Designing an antibody Fv against a Saprospirales YwqK family antitoxin

The target sequence is: MKKTIPLSTLVLLLAAIFSPRGIQAQEAGAHPIPSWLLENWAARTQGSGVWITDNSAYQSEQEPFDAYGLHWEYGLGRKSLKGRLFCLKEGQDIGSVWQFLEYWDPEAGQARIVQIGSDGTVGQGVSWEDEDGHIREQQKFVSPEGGAFESGHQAWMADGSQHTQSYNILNGEWVKNRYYVWNLKINK

The starting Fv is: VH: EVQLLESGGGLVQPGGSLRLSCAASGFTFSDYLMSWVRQAPGKGLEWVSTINPKGDTTYDAESVKGRFTISRDNSKNTLYLQMNSLRAEDTAVYYCAKFVYVMGGTYKNPILTPWGQGTLVTVSS VL: QSALTQPRSVSGSPGQSVTISCTGTRSDVLKLLFVSWYQQHPGKAPKVIIYDVSIRLSGVPDRFSGSKSGNTASLTISGLQAEDEADYYCSAPVGFMFLFGGGTKVTVL

The predicted pose of the binder on its target:
């Protein structure tokens, strides 16, 4: 009997001849989480997971905050990253303006980011390690009232601090915007 | 790679009507606000009108309110300006421009980039 | 009056610096936090060269710089070159609308 016909064998043979790509099983672990992403998440969640940057160079009547904070923590199973960006004035947290979710897309082999603003704006994009070992991000944002914009980021560690350069992406061109040095907040 | 191409300008009598078109390519047109800006011969730039991505909300300069109507057809990636009750002072090159936000720290501000080449409207008896 | 006031023209020799002022009324002071500068060569469409007072777009030489003090924004072109001869407009957003200055013609000797 092959009653249990070697149907599975015949199907595999026919798929290879007629439609090999169409029945090809997705390879589990074909796109494992890369070490650069795991190392990046570990660096951002170290200690308190809270990083503070001075904003005095950009302070104005419309942006009165003298500092910003980023709080990073792992998601479930340490397989994703959650975060919030909050505004500081004279050491006091006066509200969060962005929430973040970062994760690995094992099917696409891409690191992905979702960013949601307190005004309901949604940013979505990808991150990668560039040839200098810096972490790059590119996102498209859409506001609930309409309108879109694109932003980029470049991040690296130096001397125990996180350095970030943001960009406005205007019609495909990366235009430098803000530069920050983030320092880990000591003790919770 | 982003391109904006205006058309529909020409000579028209006072009191007449004209419809301008702007063909857009190289970006997802339906995601962006769009604006018209005009420039009378030998004069400066004057903002005319802005439309939201859906096309259901518009903002017009006081000088054209009630006479000009901005609109869009997102299925054709085309912006329009219907100009009615034209006057001599409406004589200008009309530019289509992409309205984009740039981010500051916690806020966003608009700029116009890119602009089309413009189309000339002449209102003369 | 909510217009942005610019000088009609400025001129300089190659290699010199010129400065274009953009002055708003007292009610315009906050709008000038977001001033942009547009360059227009003869027969061409305007293009934005600086936004948010001082941020240059890619490809804009670093001899172009912007600043603001009170209700006056300024565009400075140092090391003036022949290709800098153009009209320059300051602009400030008001919601979904734009104010433009009257424009300044830069003449290179």
């Amino acid at each position: 009997m092959k009653k249990t016909i070697p149907l599975s064998t015949l199907v595999l043979l026919l798929a290879a001849i007629f439609s090999p790509r169409g029945i090809q099983a997705q390879e589990a672990g074909a796109h494992p989480i890369p070490s650069w992403l795991l190392e990046n998440w570990a660096a951002r969640t170290q200690g308190s997971g809270v990083w503070i940057t001075d904003n005095s160079a950009y302070q104005s009547e419309q942006e009165p905050f003298d500092a910003y904070g980023l709080h990073w923590e792992y998601g479930l199973g340490r397989k994703s990253l959650k975060g919030r960006l909050f505004c500081l004035k004279e050491g006091q947290d006066i509200g969060s303006v962005w929430q973040f979710l970062e994760y690995w897309d094992p099917e696409a082999g891409q690191a992905r980011i979702v960013q949601i603003g307190s005004d309901g704006t949604v940013g979505q994009g990808v991150s990668w390690e560039d040839e200098d070992g810096h972490i790059r991000e590119q996102q498209k944002f859409v506001s609930p009232e309409g309108g879109a914009f694109e932003s980029g980021h470049q991040a690296w560690m130096a001397d125990g601090s996180q350095h970030t350069q943001s960009y406005n992406i205007l019609n495909g061109e990366w235009v430098k915007n803000r530069y920050y040095v983030w320092n880990l907040k000591i003790n919770k | 790679e982003v391109q904006l191409l205006e058309s529909g300008g020409g000579l028209v009598q006072p009191g007449g009507s004209l419809r301008l078109s702007c063909a857009a390519s190289g970006f997802t047109f339906s995601d962006y606000l769009m604006s018209w800006v005009r420039q009378a011969p030998g004069k400066g730039l004057e903002w005319v009108s802005t439309i939201n991505p859906k096309g259901d909300t518009t903002y017009d300069a006081e000088s054209v309110k009630g006479r000009f109507t901005i609109s869009r057809d997102n299925s054709k990636n085309t912006l329009y300006l219907q100009m009615n009750s034209l006057r001599a002072e409406d004589t200008a090159v009309y530019y289509c421009a992409k309205f984009v936000y740039v981010m500051g720290g916690t806020y966003k501000n608009p700029i116009l980039t890119p602009w089309g080449q413009g189309t000339l409207v002449t209102v003369s008896s | 009056q909510s217009a942005l006031t610019q000088p009609r023209s400025v001129s300089g020799s190659p290699g010199q610096s010129v400065t274009i002022s953009c002055t708003g009324t007292r009610s315009d002071v906050l709008k000038l936090l977001f001033v942009s500068w547009y360059q227009q060569h003869p027969g061409k469409a305007p293009k934005v060269i600086i936004y948010d007072v001082s941020i240059r777009l890619s490809g804009v030489p670093d001899r172009f710089s912007g600043s603001k003090s009170g209700n006056t924004a300024s565009l400075t072109i140092s090391g003036l070159q022949a290709e800098d001869e153009a009209d320059y407009y300051c602009s400030a957003p008001v919601g979904f609308m734009f104010l433009f200055g009257g424009g300044t013609k830069v003449t290179v000797l």

The site lies mostly on target strands, including those bearing Y68, W98, F149 and N168, bordered by loops carrying E61 to F65, D119, E145 and N171. Numbering is sequential along each chain. Binder residues are marked VH or VL, and unmarked residues are the target's. All structures, and the effect of each swap, come from computational prediction rather than measurement. Each variant is compared with the parent, the best design so far.

In VH T106V + VH T113D, both swaps fall in CDR-H3, where the first threonine packs on F65 and Y68 and the second hydrogen-bonds to N171. The variant shows improved predicted binding and becomes the parent. The valine packs on Y68 and V97, a nonpolar surface that probably suits a methyl better than a hydroxyl, while the aspartate keeps a hydrogen bond to N171. VH Y107 now meets F65 and VL D52 forms a salt bridge with R178, but the gain cannot be assigned to either swap alone.

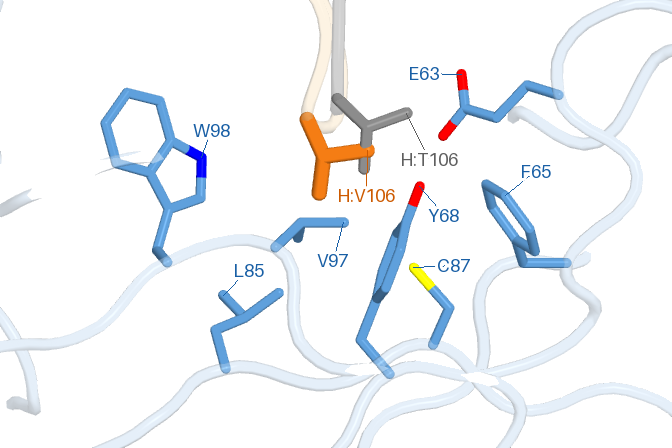
VH T106V is shown with Y68, V97 and W98, with the old side chain gray, the new one orange and target residues blue. These views use one predicted model apiece and draw its polar contacts as dashes; the text goes by what most predictions agree on, which may be fewer bonds.

Consider VL L32Y + VL F34S in CDR-L1, where the leucine grazes Q62 and the phenylalanine has no lasting contact. Predicted affinity is raised, and both swaps carry forward. The tyrosine packs on E61 and the serine makes a backbone hydrogen bond with Q62. More polar residues may suit this polar loop.

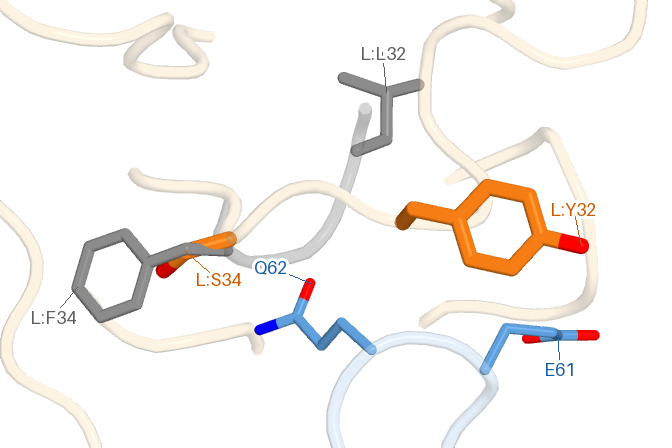
VL L32Y + VL F34S is shown beside E61 and Q62, with the old binder laid onto the new pose.

VH P53L + VH D113N replaces a CDR-H2 proline resting on G146 and the aspartate bonded to N171. The predicted outcome is a loss. The leucine spreads over G146 and G147, but the asparagine gives up N171, and VH V100 leaves L170. Loosening this edge of the site may outweigh the added packing.

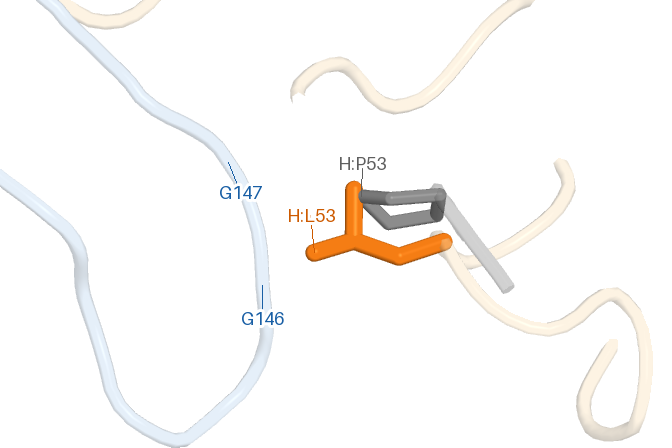
VH P53L is shown with G146 and G147.

In the parent, VH V106 packs on Y68, V97 and W98 and makes a backbone hydrogen bond with W98, while VL Y32 lies against E61. Following VH V106G + VL Y32N, the modelled complex is far less stable. The asparagine gains a backbone hydrogen bond with Q62, but the glycine only skims Y68 and W98. It probably leaves the hydrophobic patch unfilled and makes the loop more flexible.

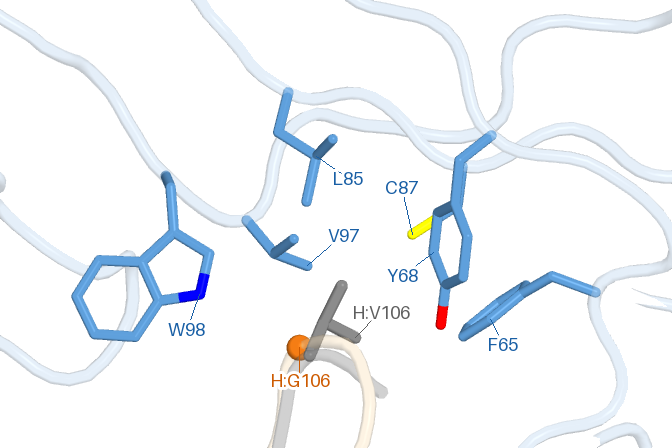
VH V106G is shown with Y68, V97 and W98.

VH Y32H + VL Y32K replaces the CDR-H1 tyrosine on A148 and the CDR-L1 tyrosine on E61. The pair is predicted to be about neutral for binding, and the parent stays. The histidine hardly reaches A148, and the lysine merely brushes Q62. Neither tyrosine seems essential, although a new backbone hydrogen bond between VH G104 and N177 may compensate.

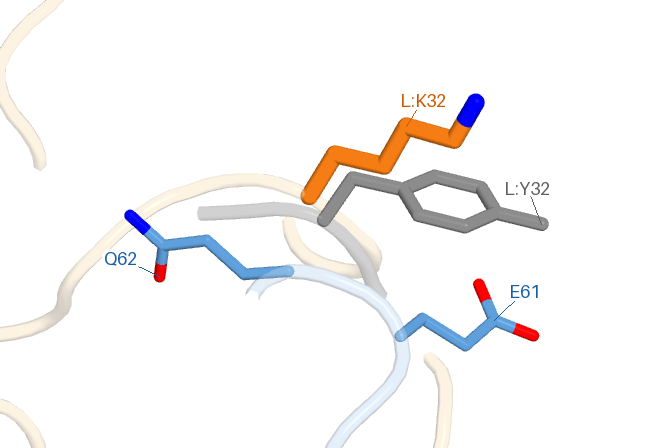
VL Y32K is shown with E61 and Q62.

VH M103R + VL Y32G again removes the tyrosine on E61, along with a CDR-H3 methionine that packs on W98 and F149 and makes backbone hydrogen bonds with N168 and N177. The variant shows reduced predicted binding. The arginine keeps those bonds and F149 but loses W98, suggesting a poorer fit among the aromatic rings. The glycine makes a backbone hydrogen bond with E61, while VL S34 loses its bond to Q62.

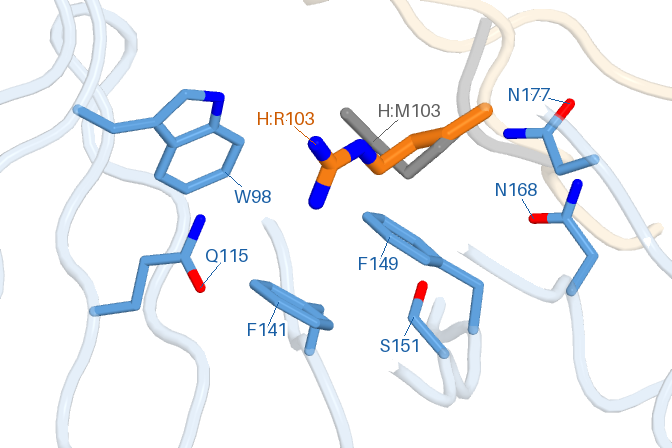
VH M103R is shown with W98, F149, N168 and N177.

Consider VH Y101K + VL Y32N. The CDR-H3 tyrosine hydrogen-bonds to E145 and packs on F149, and the CDR-L1 tyrosine packs on E61. Predicted affinity is greatly lowered. Neither new residue holds a contact, the pose shifts, and contacts with F65, A148 and L170 disappear. A positive charge near E145 appears to be no substitute for a well-placed ring and hydroxyl.

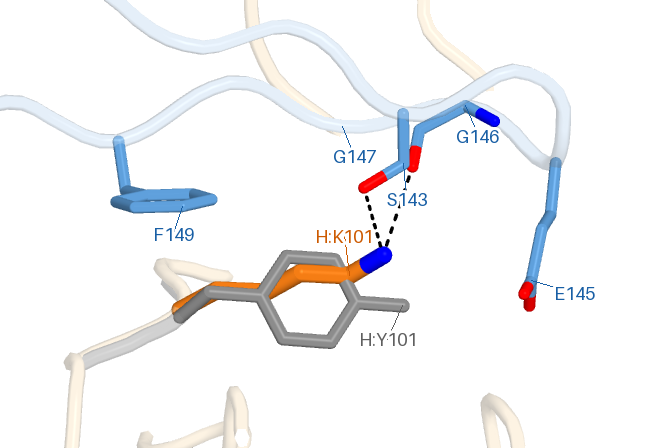
VH Y101K is shown with E145 and F149.

VH Y101F + VL Y32I alters the same two tyrosines, one on E145 and F149, the other on E61. The computed outcome is a loss. Phenylalanine still packs on F149 but lacks the hydroxyl that bonds to E145, and isoleucine only grazes Q62. The missing hydrogen bond is a likely cause, though the VL swap may contribute.

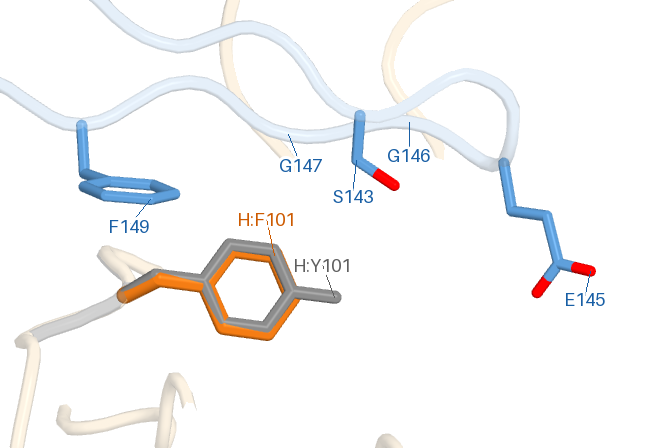
VH Y101F is shown with E145 and F149.

VH M103L + VL Y32G revisits the methionine on W98 and F149 and the tyrosine on E61. Following these swaps, the modelled complex is less stable. Like arginine, leucine keeps F149 and the backbone bonds but loses W98, so methionine's flexible, nonpolar chain may fit best. Both variants also carry VL Y32G and lose the bond between VL S34 and Q62, which leaves the cause uncertain.

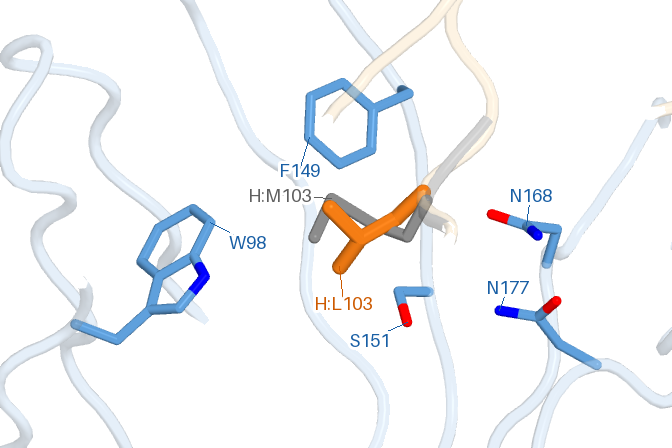
VH M103L is shown with W98, F149, N168 and N177.

VH Y107L + VL D52E changes a CDR-H3 tyrosine on F65 and the CDR-L2 aspartate paired with R178. The pair is predicted to be roughly neutral and is not kept. The leucine packs on Q62 instead, the glutamate loses the salt bridge, and VH G104 bonds to N177. The original contacts seem replaceable.

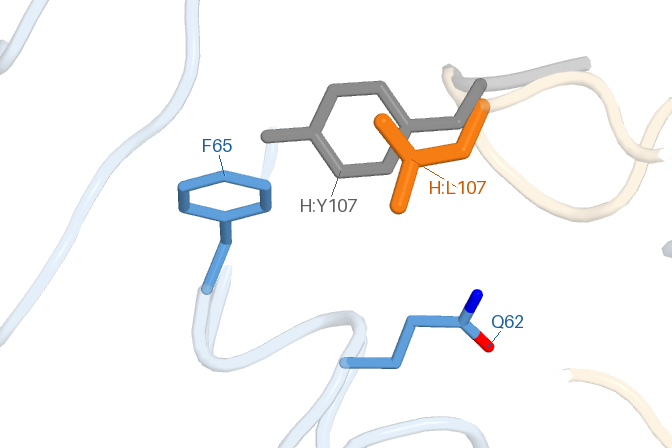
VH Y107L is shown with Q62 and F65.

VH D31W + VH Y107I replaces that tyrosine on F65 and a CDR-H1 aspartate, which forms a salt bridge with K140 and a backbone hydrogen bond with A148. The variant shows essentially unchanged predicted binding, so the parent remains. The tryptophan packs on K140 and V142, and the isoleucine on Q62 and E63. New packing may offset the lost interactions.

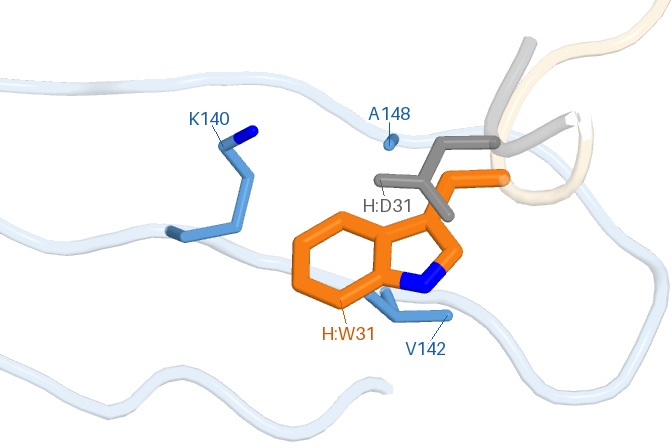
VH D31W is shown with K140, V142 and A148.

Consider VH Y32F + VH K108G. The tyrosine rests on A148, while the CDR-H3 lysine forms salt bridges with D119 and E145 and packs on F149. Predicted affinity is sharply lowered. Phenylalanine retains A148, but glycine has no steady contact, and VL Y51 loses its packing on N168 and V175. Removing the positive charge between two acidic residues is the likelier cause.

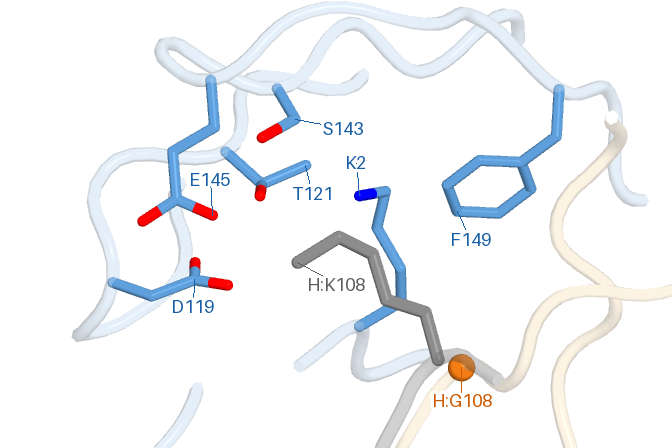
VH K108G is shown with D119, E145 and F149.

VH Y101V + VL K31T changes the tyrosine on E145 and F149 and a CDR-L1 lysine packed on E61. The predicted outcome is a loss. Threonine keeps E61 and valine keeps F149, but the E145 hydrogen bond goes, as does the packing of VH M103 on W98. All three replacements of VH Y101 lose that bond and fare worse, which suggests that it matters, though each comes with a second swap.

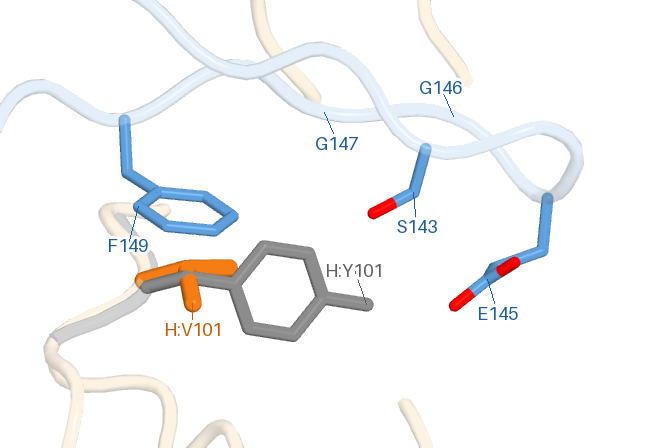
VH Y101V is shown with E145 and F149.

VH G105L + VH P114M alters two CDR-H3 residues in only faint contact, the glycine with E63, Y68, R178 and Y180, and the proline with N171. Following these swaps, the modelled complex is more stable, and both are kept. The leucine packs on Y68, L85 and Y180 and makes a backbone hydrogen bond with W98, the methionine packs on N171, and VH M103 reaches F141. Filling hydrophobic space probably outweighs the loss of the bond from VL S34 to Q62 and the salt bridge from VL D52 to R178.

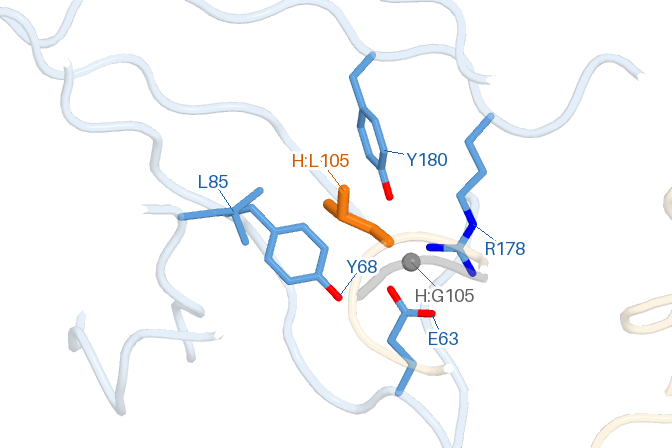
VH G105L is shown with Y68, L85 and Y180.

The best design overall thus carries VH G105L + VH T106V + VH T113D + VH P114M + VL L32Y + VL F34S. It has a confidently modelled interface and is predicted to bind far better than the starting Fv.

Its sequence is: VH: EVQLLESGGGLVQPGGSLRLSCAASGFTFSDYLMSWVRQAPGKGLEWVSTINPKGDTTYDAESVKGRFTISRDNSKNTLYLQMNSLRAEDTAVYYCAKFVYVMGLVYKNPILDMWGQGTLVTVSS VL: QSALTQPRSVSGSPGQSVTISCTGTRSDVLKYLSVSWYQQHPGKAPKVIIYDVSIRLSGVPDRFSGSKSGNTASLTISGLQAEDEADYYCSAPVGFMFLFGGGTKVTVL

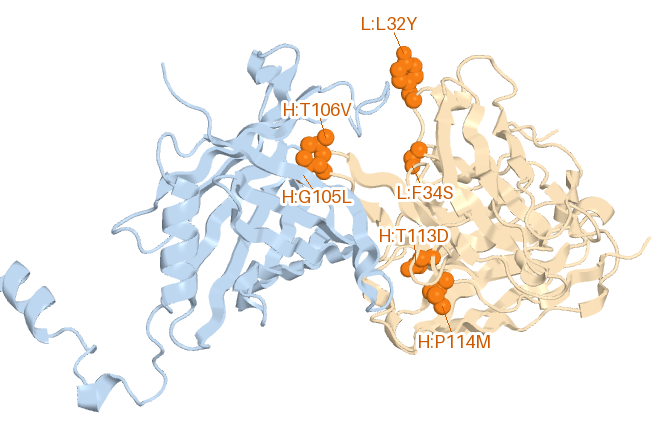
The whole final complex is shown with the target pale blue, the binder pale orange and side chains that differ from the start as orange spheres.

Against this target, the predictions favor an interface carried by CDR-H3, with nonpolar side chains on the strands: VH M103 against W98, F141 and F149, and VH L105 and VH V106 on the patch around Y68. They also favor tyrosine at VH 101 to reach both E145 and F149, lysine at VH 108 between D119 and E145, and VH D113 and VH M114 at N171. VH 31, VH 32, VH 107, VL 32 and VL 52 appear more tolerant. Because every swap comes in a pair, these preferences are inferences. The changes to avoid are glycine at VH 106 or VH 108, replacement of VH Y101 or VH M103, and loss of the hydrogen bond from VH 113 to N171.